Student: The target is a Rap1a immunity protein domain-containing protein: MSVAAFLARAASVERLGPLALATPQGHRLKSEVIAAGKRYKARIDAQRKAGRKTTSCPPETGTLTPDQWLAHLRSYPAAARRSVSINTAFDALMKKRYPCPA
The starting nanobody, numbered sequentially, is: ELQLVESGGGLVQAGGSLTVSCAASGRTVDILAMGWSRQAPGKERELVAGITSSGSTFYADTVKGRFTISRDNAKNTLYLQMNSLKPEDTAMYYCAAAPSYDRFTDALYWGQGTQVTVSG

In silico complex, binder last:
């Protein structure tokens, strides 16, 4: 799913705010973000297993709110949103939030 | 520990009116939105009305103009006024609360429901 597709689907339930989770679309969007987070975790674990420096250094129990996620997606220029996947956007957010020490 | 208790359901004639209530109790104070969902036998649960802490409201097209959601902040109670009731409105009505989310894994709080039956 692209950033553009995610934002378009999120707009369809935007008026519901946090009650969007009471709808199938809101539940699906939640599941998509959870899946992106699992893929990110798997990549970090694989980098560590290979003895490589990880691309970001998340805490063991990090948090991410829906508002933080949406603000990050909206930071992409409109022209780029169709070309960036939510998986790529998730990785970029983690690198921004959790840089590794030098 | 947030608890939601619905009341006010019952049997009503088509064209009639009914008010259902939801009392919220427990430790939480950061409820960002509350709403009403309904589930008729053999059908999926449907969000019919919502209200945010700022007072913004949402209504499903199937109930718009007939249902009014309101919140009494002093009593921490949510109301749904249902007018011009139809047999299709027959369902179990559930109160929902959306607290401040710390994670995507956080879920809505739900009550146990109150039955509304509209007879023709």
């Amino acid at each position: 799913m692209s950033v553009a597709a995610f934002l378009a689907r999120a707009a369809s339930v935007e008026r519901l705010g946090p009650l969007a989770l009471a709808t199938p679309q809101g539940h699906r969007l939640k599941s998509e973000v959870i899946a992106a987070g699992k893929r990110y975790k798997a990549r970090i674990d694989a980098q560590r297993k290979a003895g490589r420096k990880t691309t970001s250094c998340p805490p063991e129990t990090g948090t991410l709110t829906p508002d933080q996620w949406l603000a990050h997606l909206r930071s992409y220029p409109a022209a780029a949103r169709r070309s960036v996947s939510i998986n790529t956007a998730f990785d970029a957010l983690m690198k921004k939030r959790y840089p590794c020490p030098a | 520990e947030l608890q939601l208790v619905e009341s006010g359901g019952g049997l009503v004639q088509a064209g009639g009116s009914l008010t259902v209530s939801c009392a919220a109790s427990g430790r939480t104070v950061d409820i960002l939105a509350m709403g009403w969902s309904r589930q008729a036998p053999g059908k999926e649960r449907e969000l019919v009305a919502g209200i945010t802490s700022s007072g913004s409201t949402f209504y499903a097209d199937t109930v718009k103009g007939r249902f009014t959601i309101s919140r009494d902040n002093a009593k921490n109670t949510l109301y749904l006024q249902m007018n011009s009731l139809k047999p299709e409105d027959t369902a179990m009505y559930y109160c929902a609360a959306a607290p401040s989310y710390d994670r995507f894994t956080d879920a809505l709080y739900w009550g146990q429901g109150t039955q509304v039956t509209v007879s023709g």

Tutor: All structures and binding effects here are computed predictions, not laboratory measurements.

Student: The binder's Phe58 rests on target Arg15 and Leu16, and its Phe104 nestles among target Lys30, Val33, Leu64, Thr65, Pro66 and Trp69. Does F58V+F104Y disrupt association?

Tutor: Yes, predicted association is disrupted, and no reliable pose emerges. Valine may cover too little, or tyrosine's hydroxyl may suit that largely nonpolar patch poorly.

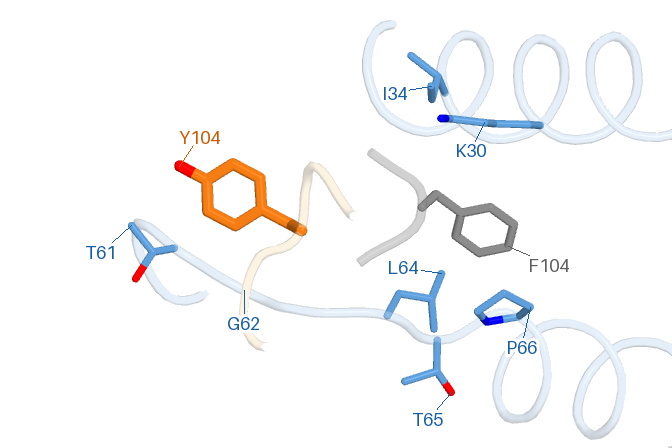
F104Y overlaid on the earlier pose near target Lys30 and Leu64, with the old side chain gray, the new orange and target residues blue. Here and below, any dashes link polar atoms that lie close in one sampled model; a bond that most other predictions lack is treated as absent in the text.

Student: How does F104L alone, at that same patch, fare against the parent sequence?

Tutor: It is predicted to fare worse, with uncertain docking. Leucine is hydrophobic too, so the ring's size and flatness probably matter.

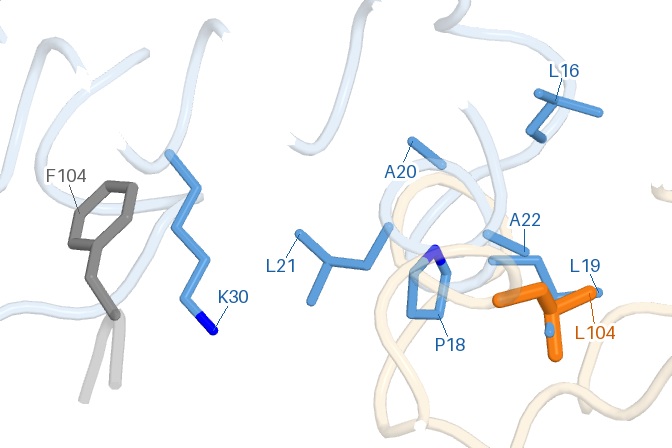
F104L overlaid on the earlier pose, with target Leu21 and Lys30.

Student: Binder Gly35, in CDR1, grazes target Leu19. Does G35L improve or spoil binding?

Tutor: It tends to spoil modelled binding, leaving no dependable pose. There may be no room for leucine.

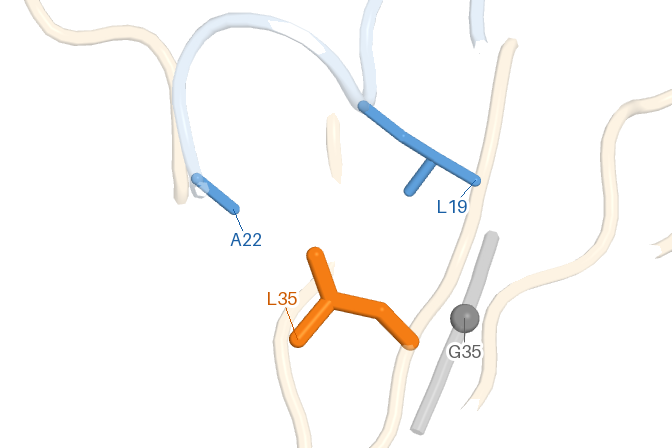
G35L beside target Leu19 and Ala22.

Student: Binder Asp102, in CDR3, brushes target Thr63, Leu64 and Thr65. Is D102T favourable?

Tutor: Yes, it is predicted to be favourable, and this design becomes the parent sequence. Threonine brushes the same residues, so contacts don't explain the gain.

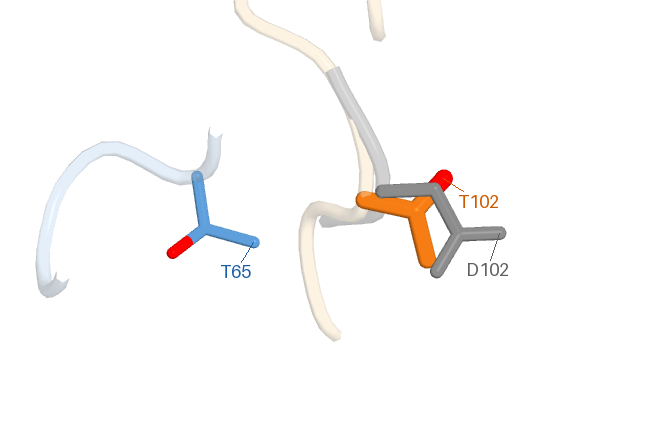
D102T beside target Thr65.

Student: Binder Ser56 and Ala107 make no lasting target contact. Does S56R+A107D disrupt association?

Tutor: No, computed association is promoted, and both mutations are kept. Arg56 hydrogen-bonds to target Arg15's backbone, Asp107 approaches target Leu21 and Lys30, and binder Phe104 gains a backbone-to-backbone hydrogen bond with target Leu64. Aspartate may complement lysine's positive charge, though neither mutation is isolated here.

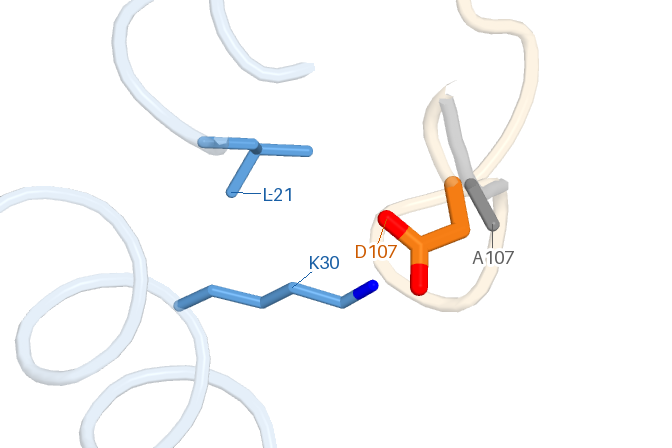
A107D near target Leu21 and Lys30.

Student: Binder Arg103 leans on target Thr63. How does F58R+R103M+F104M+D107A fare, replacing it along with both packing rings and the aspartate near target Lys30?

Tutor: It fares far worse in the prediction, without a trustworthy pose. Lost aromatic packing is plausible, but the mutations' effects can't be separated.

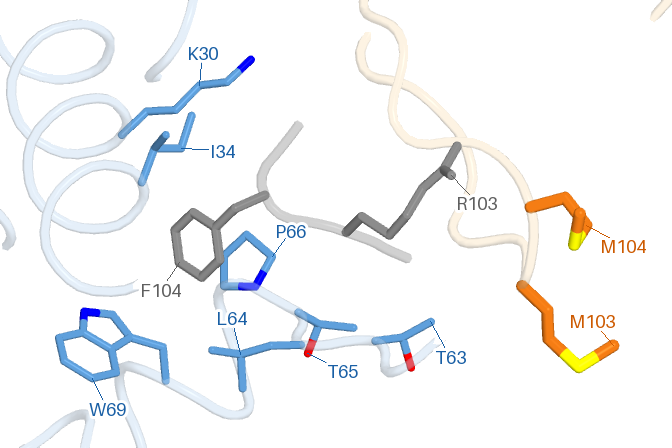
R103M+F104M overlaid on the earlier pose near target Thr63 and Trp69.

Student: Does R103F alone, at that contact with target Thr63, improve or spoil binding?

Tutor: It tends to spoil predicted binding. Phe103 enters binder Phe104's patch and pairs backbones with target Leu64, while Phe104 trades target Val33 for Ile34. Binder Tyr101 loses its packing and hydrogen bond with target Pro18, so the rearrangement may cost more than it returns in this loop.

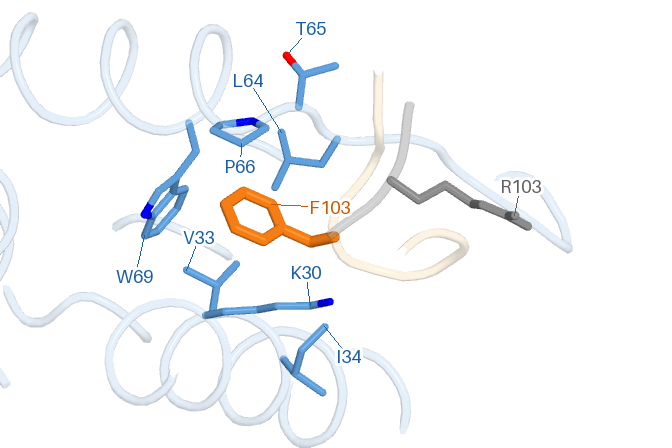
R103F among target Lys30, Val33, Leu64 and Trp69.

Student: Binder Phe58 covers target Arg15 and Leu16, while binder Thr102 skims target Thr63 to Thr65. Is F58I+T102D favourable?

Tutor: No, it is modelled as unfavourable. Ile58 keeps only target Leu16, and Asp102 just grazes target Thr65. Reduced packing and undoing D102T may both contribute.

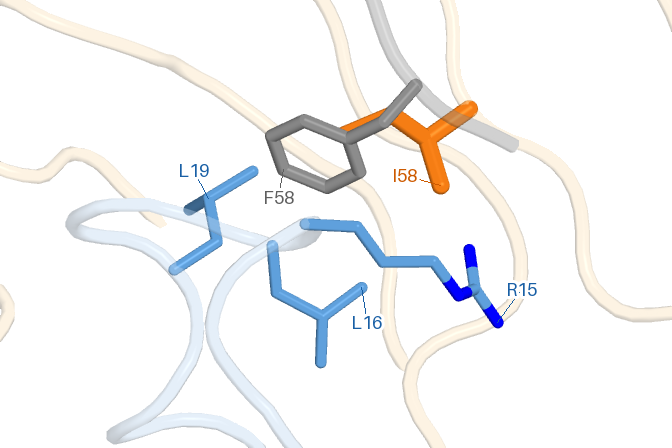
F58I beside target Arg15, Leu16 and Leu19.

Student: Binder Thr105 lightly touches target Lys30 and Ile34. Does T105G disrupt association?

Tutor: Yes, expected association is disrupted. Gly105 brushes only Lys30, and binder Ala98 loses its packing against target Leu19. Glycine's flexibility may loosen this loop conformation.

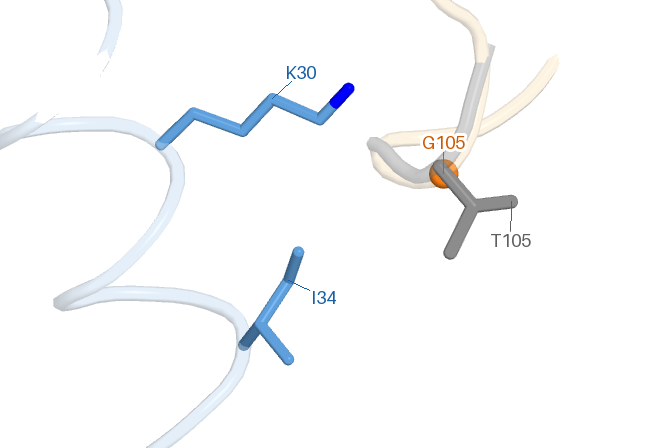
T105G near target Lys30 and Ile34.

Student: Binder Tyr101 lies against target Pro18, Leu21 and Pro66, hydrogen-bonding to Pro18's backbone. How does Y101W fare?

Tutor: It is predicted to fare worse. Tryptophan exchanges all that for packing against target Thr65, perhaps because it is bulkier and lacks the hydroxyl.

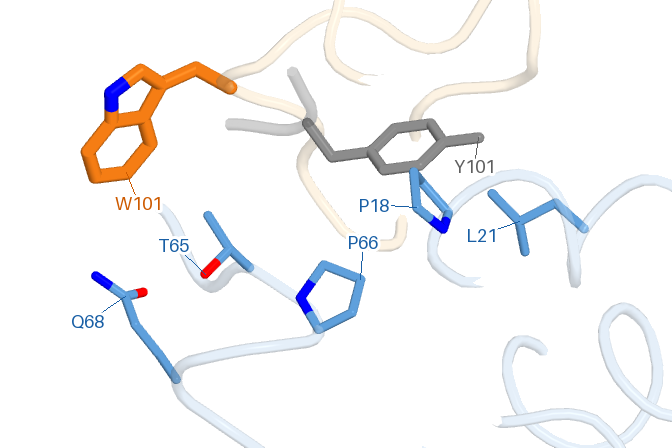
Y101W with target Pro18, Leu21, Thr65 and Pro66.

Student: Binder Phe104 still occupies the patch around target Val33 and Trp69. Does F104K improve or spoil binding?

Tutor: It spoils predicted binding severely, and no convincing pose remains. A positive charge probably fits badly among nonpolar residues and beside target Lys30.

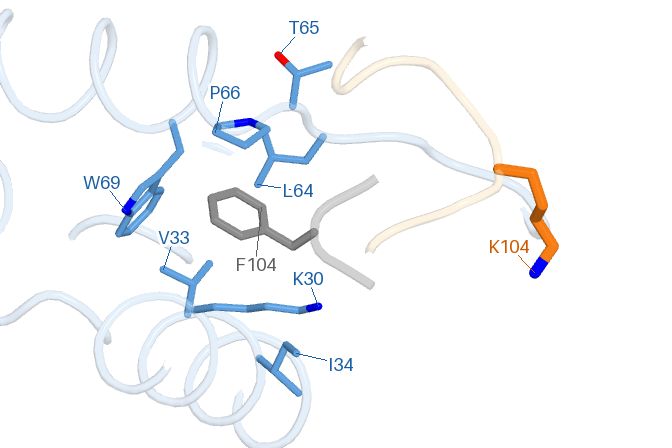
F104K overlaid on the earlier pose near target Lys30, Val33 and Trp69.

Student: Binder Tyr59, in CDR2, has no consistent target contact. Is Y59R favourable?

Tutor: It is neutral in the prediction, so the parent sequence stays. Arginine doesn't engage the target either, which likely explains this.

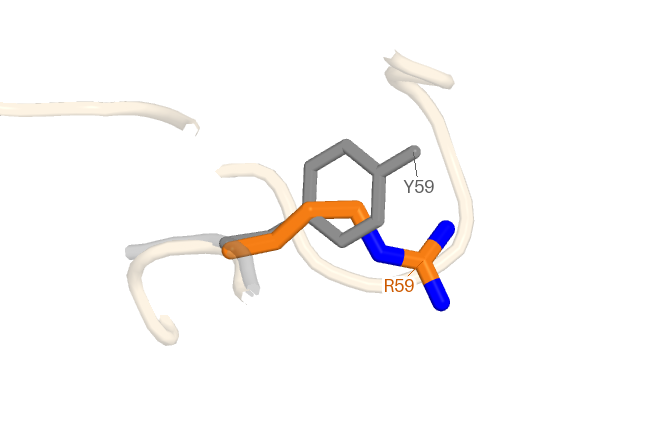
Y59R, with no target residue close enough to draw.

Student: Binder Arg56 hydrogen-bonds to target Arg15's backbone. Does R56Q disrupt association?

Tutor: No, modelled association is essentially unaffected, and Arg56 stays. Glutamine loses the bond, suggesting that it adds little and that A107D mattered more in the earlier pair.

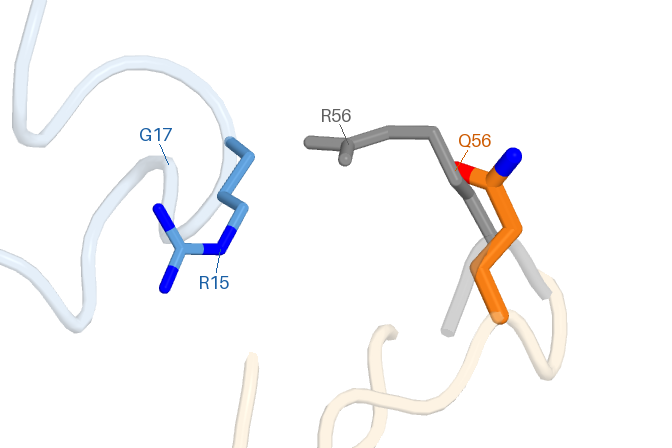
R56Q near target Arg15 and Gly17.

Student: Binder Thr52 has no stable contact, Thr102 and Arg103 lie by target Thr63, and binder Thr105 skims target Lys30 and Ile34. How does T52V+T102D+R103F+T105G fare?

Tutor: It is predicted to fare far better and becomes the parent sequence. Phe103 fills the patch around target Val33 and Trp69, while binder Phe104 settles against target Ile34, Leu64 and Phe90. Asp102 packs against target Thr63 and, like Phe103, hydrogen-bonds to target Leu64's backbone. Binder Tyr101 loses its hydrogen bond but still rests on target Pro18, and Val52 remains unengaged.

R103F and T105G each hurt alone, and T102D reverses a gain, so the mutations appear to cooperate. Glycine may let the loop seat both rings, but no single mutation can take the credit.

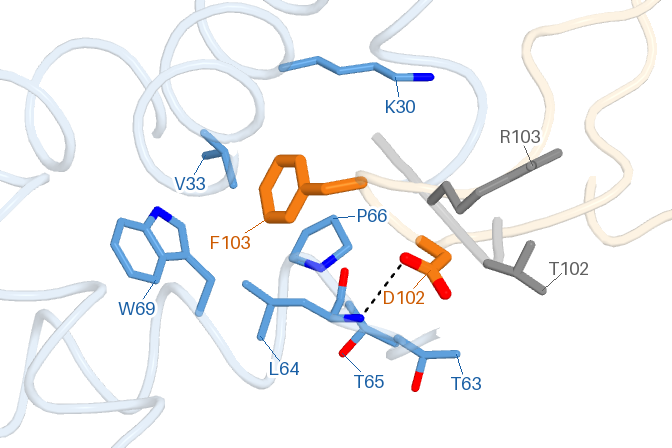
T102D+R103F near target Thr63, Leu64 and Trp69, with the old binder overlaid on the new pose.

Student: Binder Gly50 grazes target Leu19, and binder Phe58 covers target Leu16 and Leu19. Binder Tyr101 meets target Gly17, Pro18 and Pro66, and binder Asp102 holds target Thr63 and Leu64. Does G50N+F58W+Y101M+D102F improve or spoil binding?

Tutor: It greatly spoils computed binding, leaving the placement uncertain. Crowding near target Leu19 and losing aspartate's hydrogen bond are possible causes.

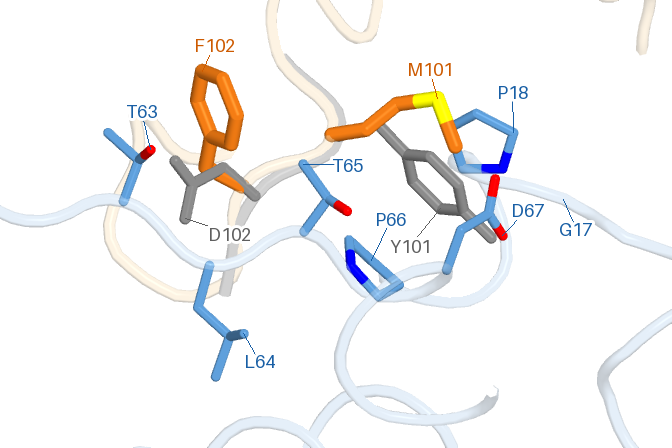
Y101M+D102F near target Pro18, Thr63 and Leu64.

Student: Binder Leu32 just reaches target Pro18, and binder Asp107 now forms a salt bridge with target Lys30. Is L32V+D107S favourable?

Tutor: No, it is predicted to be unfavourable. Val32 packs against Pro18, but Ser107 only brushes Lys30, and binder Leu47 loses target Thr23. Losing the salt bridge probably outweighs the added packing.

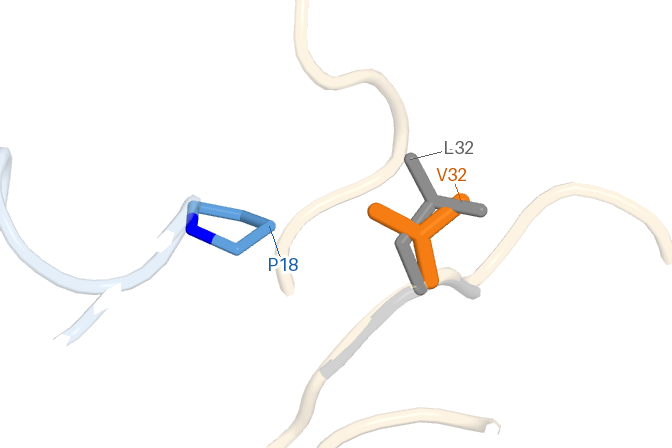
L32V beside target Pro18.

Student: Which design is best overall?

Tutor: The one carrying T52V+S56R+R103F+T105G+A107D, with a confidently modelled interface and far better predicted binding than the start: ELQLVESGGGLVQAGGSLTVSCAASGRTVDILAMGWSRQAPGKERELVAGIVSSGRTFYADTVKGRFTISRDNAKNTLYLQMNSLKPEDTAMYYCAAAPSYDFFGDDLYWGQGTQVTVSG

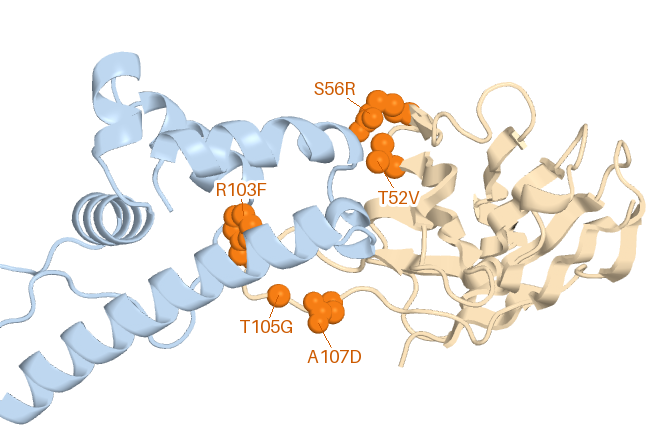
The final complex, target pale blue and binder pale orange, with side chains that differ from the start as orange spheres.

Student: What does this target want from a binder?

Tutor: The predictions favour phenylalanines at binder positions 103 and 104, covering the hydrophobic surface around target Val33, Ile34, Leu64, Trp69 and Phe90. That pair succeeds in combination with binder Val52, Asp102 and Gly105. They also favour backbone hydrogen bonds with target Leu64, binder Asp107 opposite target Lys30, and binder Tyr101 against target Pro18. Nonpolar binder Ala33, Leu47, Phe58, Leu108 and Trp110 cover the target's stretch from Leu16 to Thr23.

Binder positions 56 and 59 appear tolerant. Avoid lysine or leucine at 104, tryptophan at 101, bulk at 35 and probably replacing Phe58, although that position only changes alongside others.